Mutating a minibinder against an ASCH domain-containing protein

The binder covered a surface of an ASCH domain-containing protein from Flavobacteriaceae where a helical stretch of aromatic and basic residues lay beside a strand and a tyrosine-bearing loop. All structures and effects described here were computed, not measured.

Target sequence: METLHLTLKKKWFDMILSGEKKEEYREVKDYWMKRLAGIQGCGTSYNFTLLCNAENKCKEYSTIVFKNGYSKDAPTIIIECKGIEVKEGKKQWGAPNYRVFAIKLGKIIETKNCALAGN

Starting binder, 64 residues: SPSQEHRDIARYYRDLMMRFPMLTLDDVKFEAREQGISDADIAGVMRVLRRLLAGGSADADDDQ

The predicted pose of the binder on its target:
């Protein structure tokens, strides 16, 4: 029943809105370990152990809210979350050449303020 | 006085910190930088955010 709230730059937002992009990516760093895996940040030498644990301990989100911007009227996508795992992602969807948190996307549930972007 | 953009960003991060109480102000700065917000704009955002966290209004003019 948890909802994940993220902002996106326009390029990736539009790719999710169109249905082209099926995953969103975040670096495996202390901040995202807190947000996505519930693990408190540690030093660099400790991050390998936490990375292994993050693969088995990612939080269960059912829904993601993506916003393109910070205003209350920013374009918004509400979409199913199909899970979060640590893996190499797809470069065409913005993934680097190393393992990241991959947030798997399902059906778009609702959009708000996307009429200009969704044409 | 804070710009509308700074107020909007500060409210977003205040709401985020309410959902994730373990996040620090340094965490907020990290995410803001990842989103491409300049250091000058981050400074303005943080002034508003600190006021919001102390129970004030994002709209208050703080040129003190």
């Amino acid at each position: 029943m948890e909802t994940l709230h993220l902002t996106l730059k326009k390029k990736w937002f539009d790719m999710i809105l169109s249905g082209e992009k099926k995953e969103e990516y975040r670096e495996v760093k202390d901040y995202w370990m807190k947000r996505l895996a519930g693990i408190q940040g540690c030093g660099t030498s400790y991050n390998f152990t936490l990375l292994c644990n993050a693969e088995n301990k990612c939080k269960e989100y059912s829904t993601i809210v993506f916003k393109n911007g910070y205003s209350k009227d920013a374009p918004t996508i509400i979409i199913e979350c199909k899970g979060i795992e640590v893996k190499e992602g797809k470069k065409q969807w913005g993934a680097p050449n190393y393992r990241v948190f991959a947030i798997k996307l399902g059906k778009i549930i609702e959009t708000k303020n996307c009429a200009l972007a969704g044409n | 006085s804070p710009s509308q953009e700074h107020r909007d960003i500060a409210r977003y991060y205040r709401d985020l910190m309410m959902r994730f109480p373990m996040l620090t102000l340094d965490d907020v700065k990290f995410e803001a930088r990842e989103q491409g917000i300049s250091d000058a704009d981050i400074a303005g955002v943080m002034r508003v955010l600190r006021r919001l966290l102390a129970g004030g209004s994002a709209d208050a003019d703080d040129d003190q």

The target offered H5 and T7 on the strand, Y31, W32, K34 and R35 on the helical stretch, and Y70 and S71 on the loop. The binder met them with its first two helices and adjoining loops. Below, residues belong to the binder unless marked as the target's. Each candidate was made from the working design, the best so far, and compared with it.

With R19Y/E31W in the starting binder, predicted binding went down sharply. R19 in helix 1 had rested against target H5, while E31 in helix 2 had hydrogen-bonded to target Y31 and paired with target R35. Tryptophan cannot supply that negative charge, but the candidate could not be placed reliably, so its contacts were unknown.

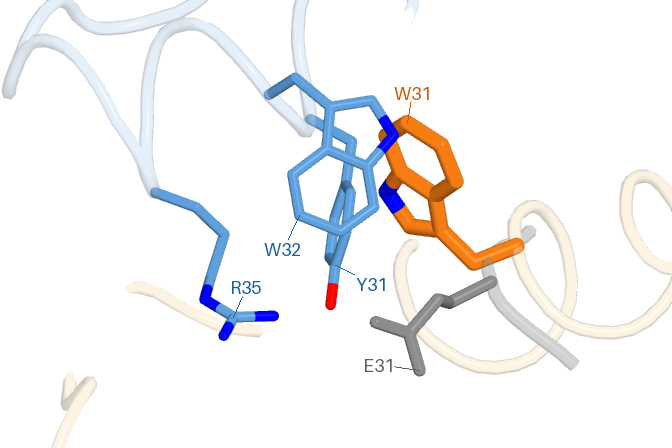
E31W laid onto the earlier pose, with the old side chain gray, the new one orange and target Y31, W32 and R35 blue. In every panel, a dashed line is a polar contact in that particular model; a bond that most other predictions lack is treated as absent in the text.

What R19Q/D27W produced was much weaker predicted binding. D27 in helix 2 had lain against target Y31 and formed a salt bridge with target K34. Losing the acid may have mattered, though the modelled arrangement was uncertain and R19 had changed too.

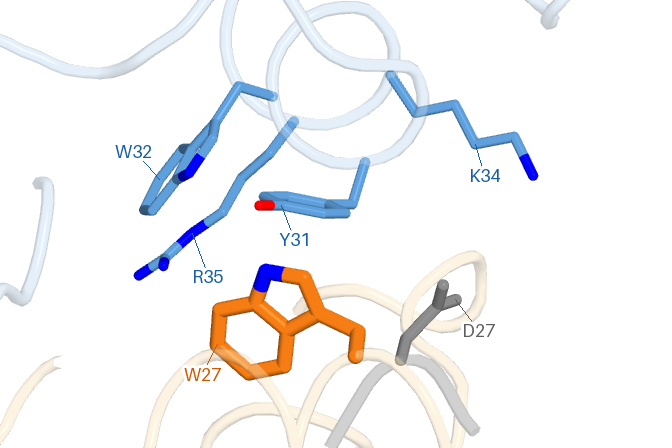
D27W with target Y31, W32, K34 and R35.

In the presence of Y12E/L23A, modelled binding appeared greatly diminished. Y12 in helix 1 had covered target T7 and Y70, and L23 in the connecting loop had met target Y31 and R35. Both mutations removed nonpolar surface, a possible reason that no dependable complex emerged.

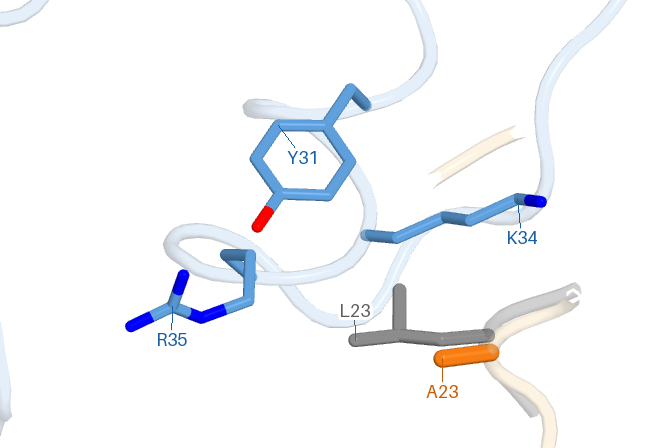
L23A laid onto the earlier pose, with target Y31, K34 and R35.

The binder with E31D/Q35M was predicted to bind more avidly than the starting design. The shorter D31 kept the hydrogen bond to target Y31 but let go of target W32 and R35, and E34 lost its hydrogen bond to target W32. Further along helix 2, M35 traded glutamine's hydrogen bond to target T7 for packing along target T7, L8 and K9. That broader fit may have outweighed the polar losses, although neither mutation was tested alone. This became the working design.

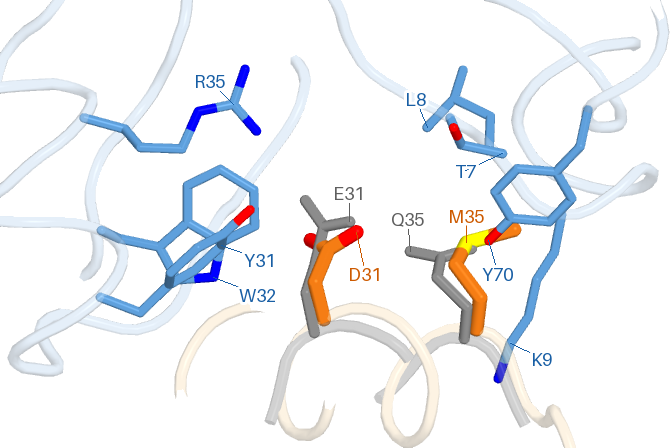
E31D/Q35M with target T7, L8, K9, Y31, W32 and R35.

When D27G/M35I was made in this binder, predicted binding fell steeply. Glycine removed the acid facing target K34 and tends to loosen helices, while branched isoleucine might not follow the target strand as methionine had. No trustworthy structure was available to check either idea.

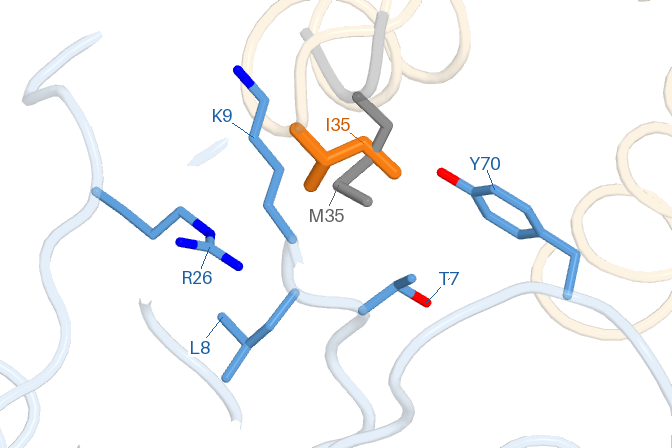
M35I with target T7, L8, K9 and Y70.

R19H/L23R produced far weaker computed binding. The new contacts were unresolved, but an arginine where leucine had leaned on target Y31 and R35 could have brought like charges together.

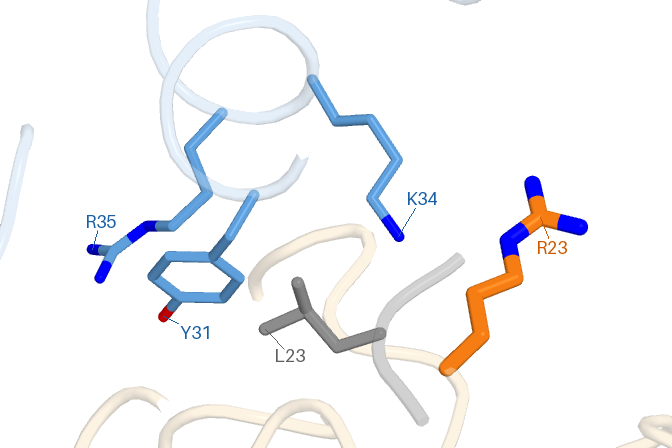
L23R with target Y31, K34 and R35.

With D27P/I37Y present, predicted binding appeared severely reduced. Proline could not keep the salt bridge to target K34 and may have distorted helix 2, and tyrosine added bulk where loop residue I37 had touched target Y70. The binder's placement was left in doubt.

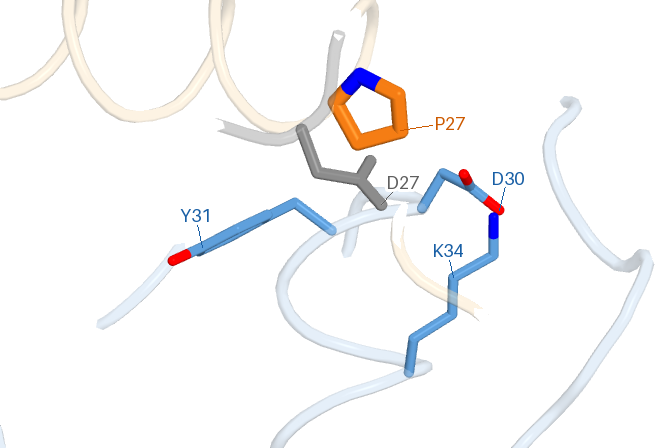
D27P with target D30, Y31 and K34.

The candidate with Y13E/F20L was expected to bind far less avidly than the working design. Y13 in helix 1 had sat against target Y70, and F20 in the loop against target R35. Losing these rings plausibly cost packing, though no reliable model showed what replaced it.

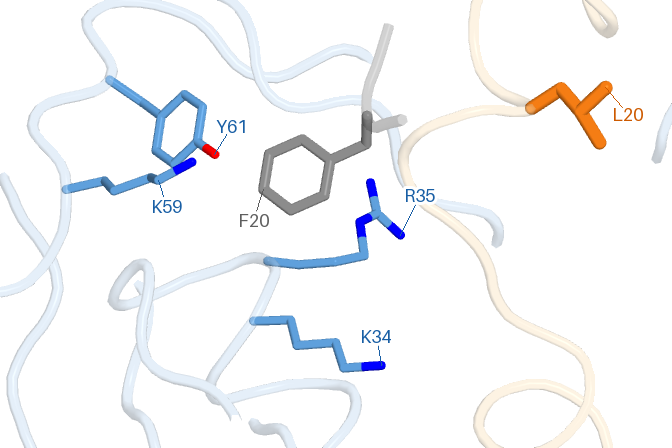
F20L laid onto the earlier pose, with target K34, R35, K59 and Y61.

On making L23I/D27L, predicted binding went down. I23 retained leucine's partners and added target K34, and L27 touched target D30, Y31 and K34. However, the salt bridge disappeared, as did a hydrogen bond from Y12 to target T7 and the contacts of Y13 with target Y70 and M35 with target K9. The added nonpolar contact apparently did not compensate.

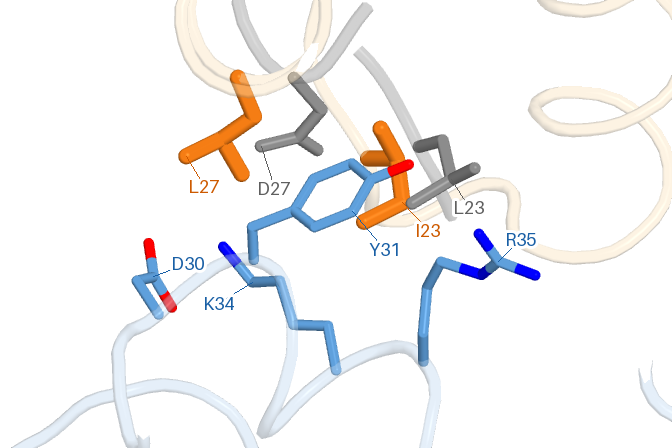
L23I/D27L with target D30, Y31, K34 and R35.

The result of F30A/I37K was weaker modelled binding. F30 in helix 2 had spanned target K29 and Y31, which alanine no longer held, and K37 only grazed target Y70. The lost hydrophobic packing seemed to outweigh a new salt bridge from E34 to target K29 and a backbone hydrogen bond from M22 to target K34.

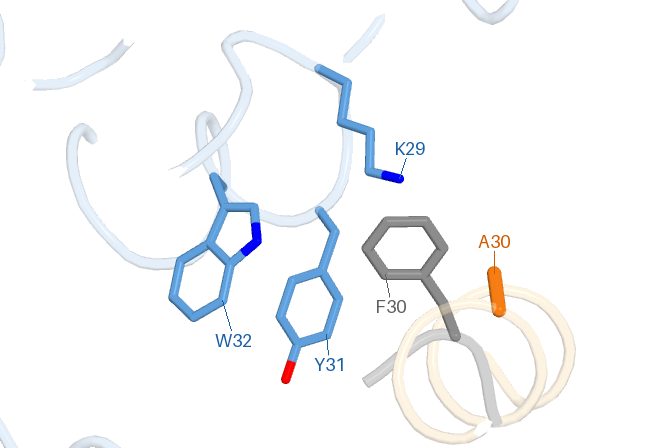
F30A with target K29, Y31 and W32.

In the presence of D8S/I9V, computed binding appeared diminished. In helix 1, D8 had lain against target Y70 and S71, whereas serine merely brushed the tyrosine. V9 still reached that ring, and Y12 exchanged its hydrogen bond to target T7 for packing. The smaller side chains probably covered the target loop less fully.

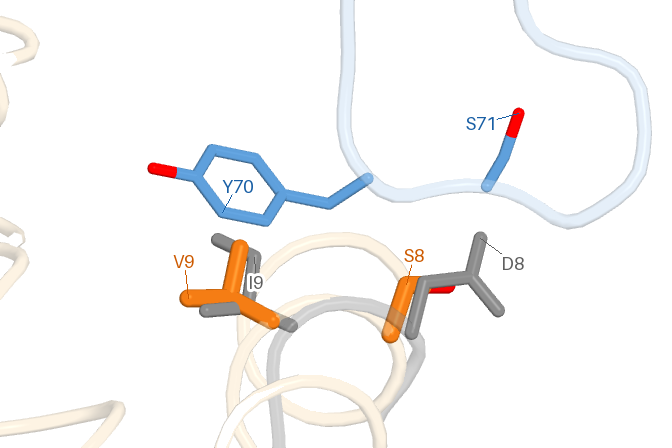
D8S/I9V with target Y70 and S71.

The binder with F20E/L52I was predicted to bind far more avidly than the working design. E20 lay along target R35 as phenylalanine had and added a salt bridge, giving that arginine an acidic partner again. Y12 shifted from hydrogen bonding to packing at target T7. Position 52 in helix 3 made no lasting target contact before or after, so the charge pair was the likelier cause, though it was not isolated. Both mutations were carried forward.

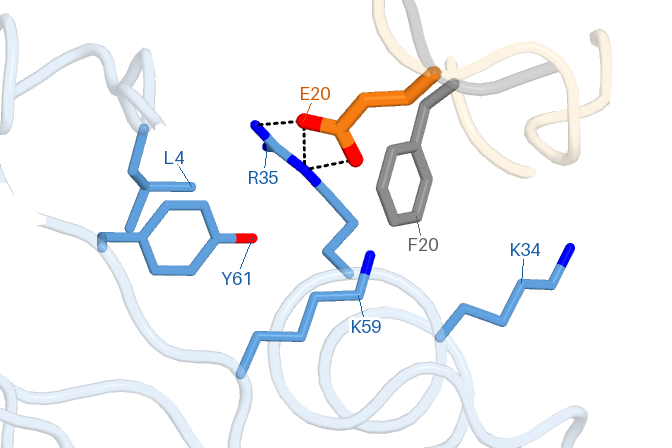
F20E with target K34, R35, K59 and Y61.

With D27V/I37F added to the new working design, predicted binding dropped sharply. V27 stayed against target Y31 but lost the salt bridge to target K34, while F37 met target Y70 as isoleucine had. The missing charge was a reasonable suspect, consistent with the earlier replacements of D27.

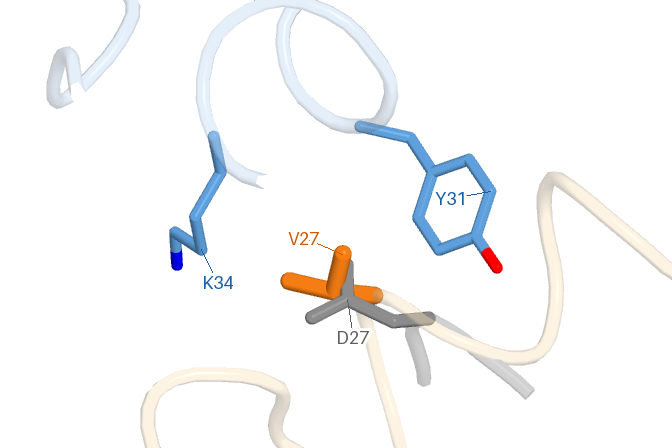
D27V with target Y31 and K34.

What I9Y/D31E gave was weaker predicted binding. Y9 kept the contact with target Y70, and E31 regained its salt bridge to target R35, but L16 parted from that arginine and M35 from target K9. With E20 already in place, another acid there may have offered too little to offset the disturbed packing.

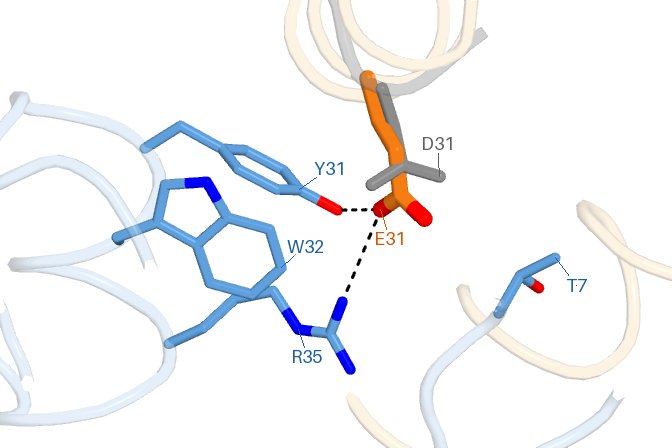
D31E with target T7, Y31, W32 and R35.

With L16F/R19A present, modelled binding appeared much diminished. F16 in helix 1 still met target R35, but A19 no longer reached target H5. E20 lost its packing against target R35 and L23 against target Y31, although D31 gained a salt bridge to the arginine. Crowding by the ring and the uncovered histidine could each have contributed.

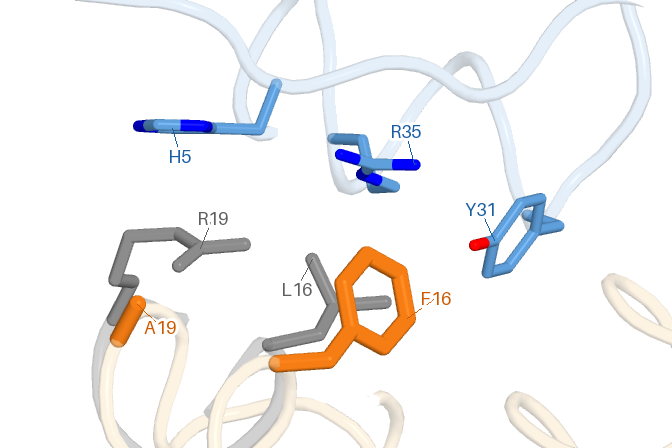
L16F/R19A with target H5, Y31 and R35.

The candidate with L16H/E34N was expected to bind less avidly than the working design. H16 replaced leucine's packing against target R35 with hydrogen bonds to target Y31 and R35. Position 34 in helix 2 remained marginal, and F30 lost touch with target K29. Burying a polar ring may have cost more than its hydrogen bonds returned.

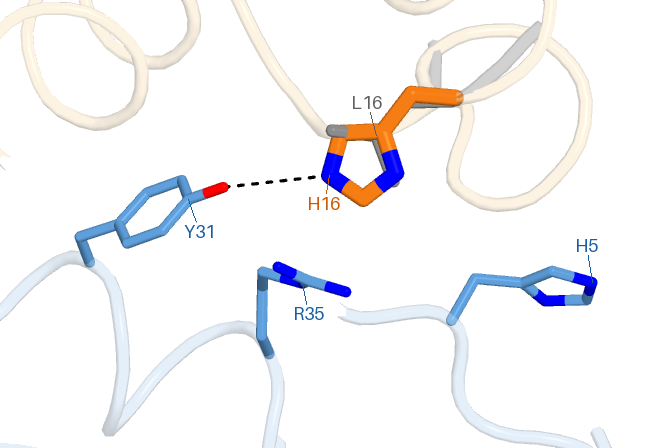
L16H with target H5, Y31 and R35.

When L23G/T24V was made, predicted binding fell a long way. Glycine gave up leucine's hold on target Y31 and R35, and V24 lost threonine's faint contact with target K34. M22 came to rest on target Y31, but this apparently could not make up for an emptier, more flexible loop.

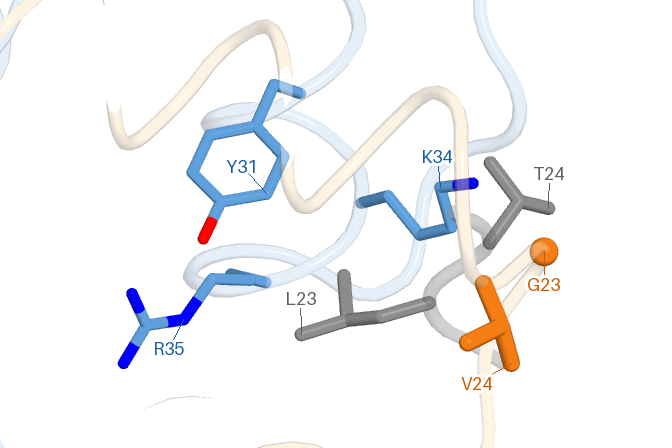
L23G/T24V with target Y31, K34 and R35.

The best design overall carried F20E/E31D/Q35M/L52I. Its interface was modelled with confidence, and its predicted binding was far stronger than that of the starting design.

Final binder: SPSQEHRDIARYYRDLMMREPMLTLDDVKFDAREMGISDADIAGVMRVLRRILAGGSADADDDQ

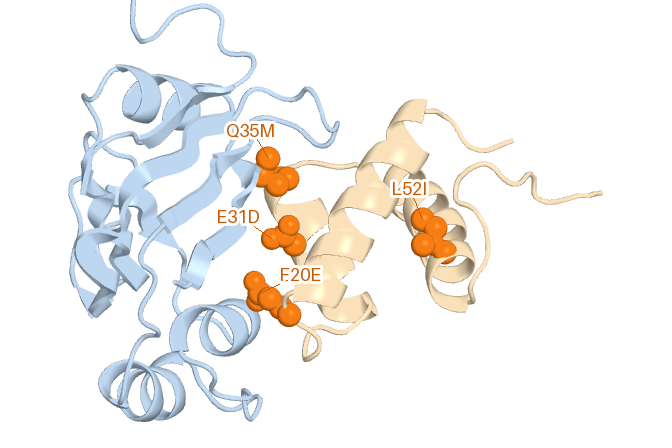
The whole final complex, with the target pale blue, the binder pale orange and the side chains of F20E/E31D/Q35M/L52I as orange spheres.

Because mutations came in pairs, the preferences at single positions remained inferences. The predictions favored acids facing the target's basic helix, E20 for target R35 and D27 for target K34, with a short D31 hydrogen-bonding to target Y31. Around these they favored hydrophobic side chains: L16 and L23 against target R35, L23 and F30 against target Y31, and a flexible M35 along target T7, L8 and K9. The long R19 covered target H5, while D8, I9, Y12, Y13 and I37 enclosed the target loop at Y70 and S71. The changes to avoid, as modelled, were removing the acid at 27, shrinking or charging the side chains that covered the target's tyrosines, and putting a bulky or polar ring at 16. New polar contacts were most promising where the surrounding packing survived.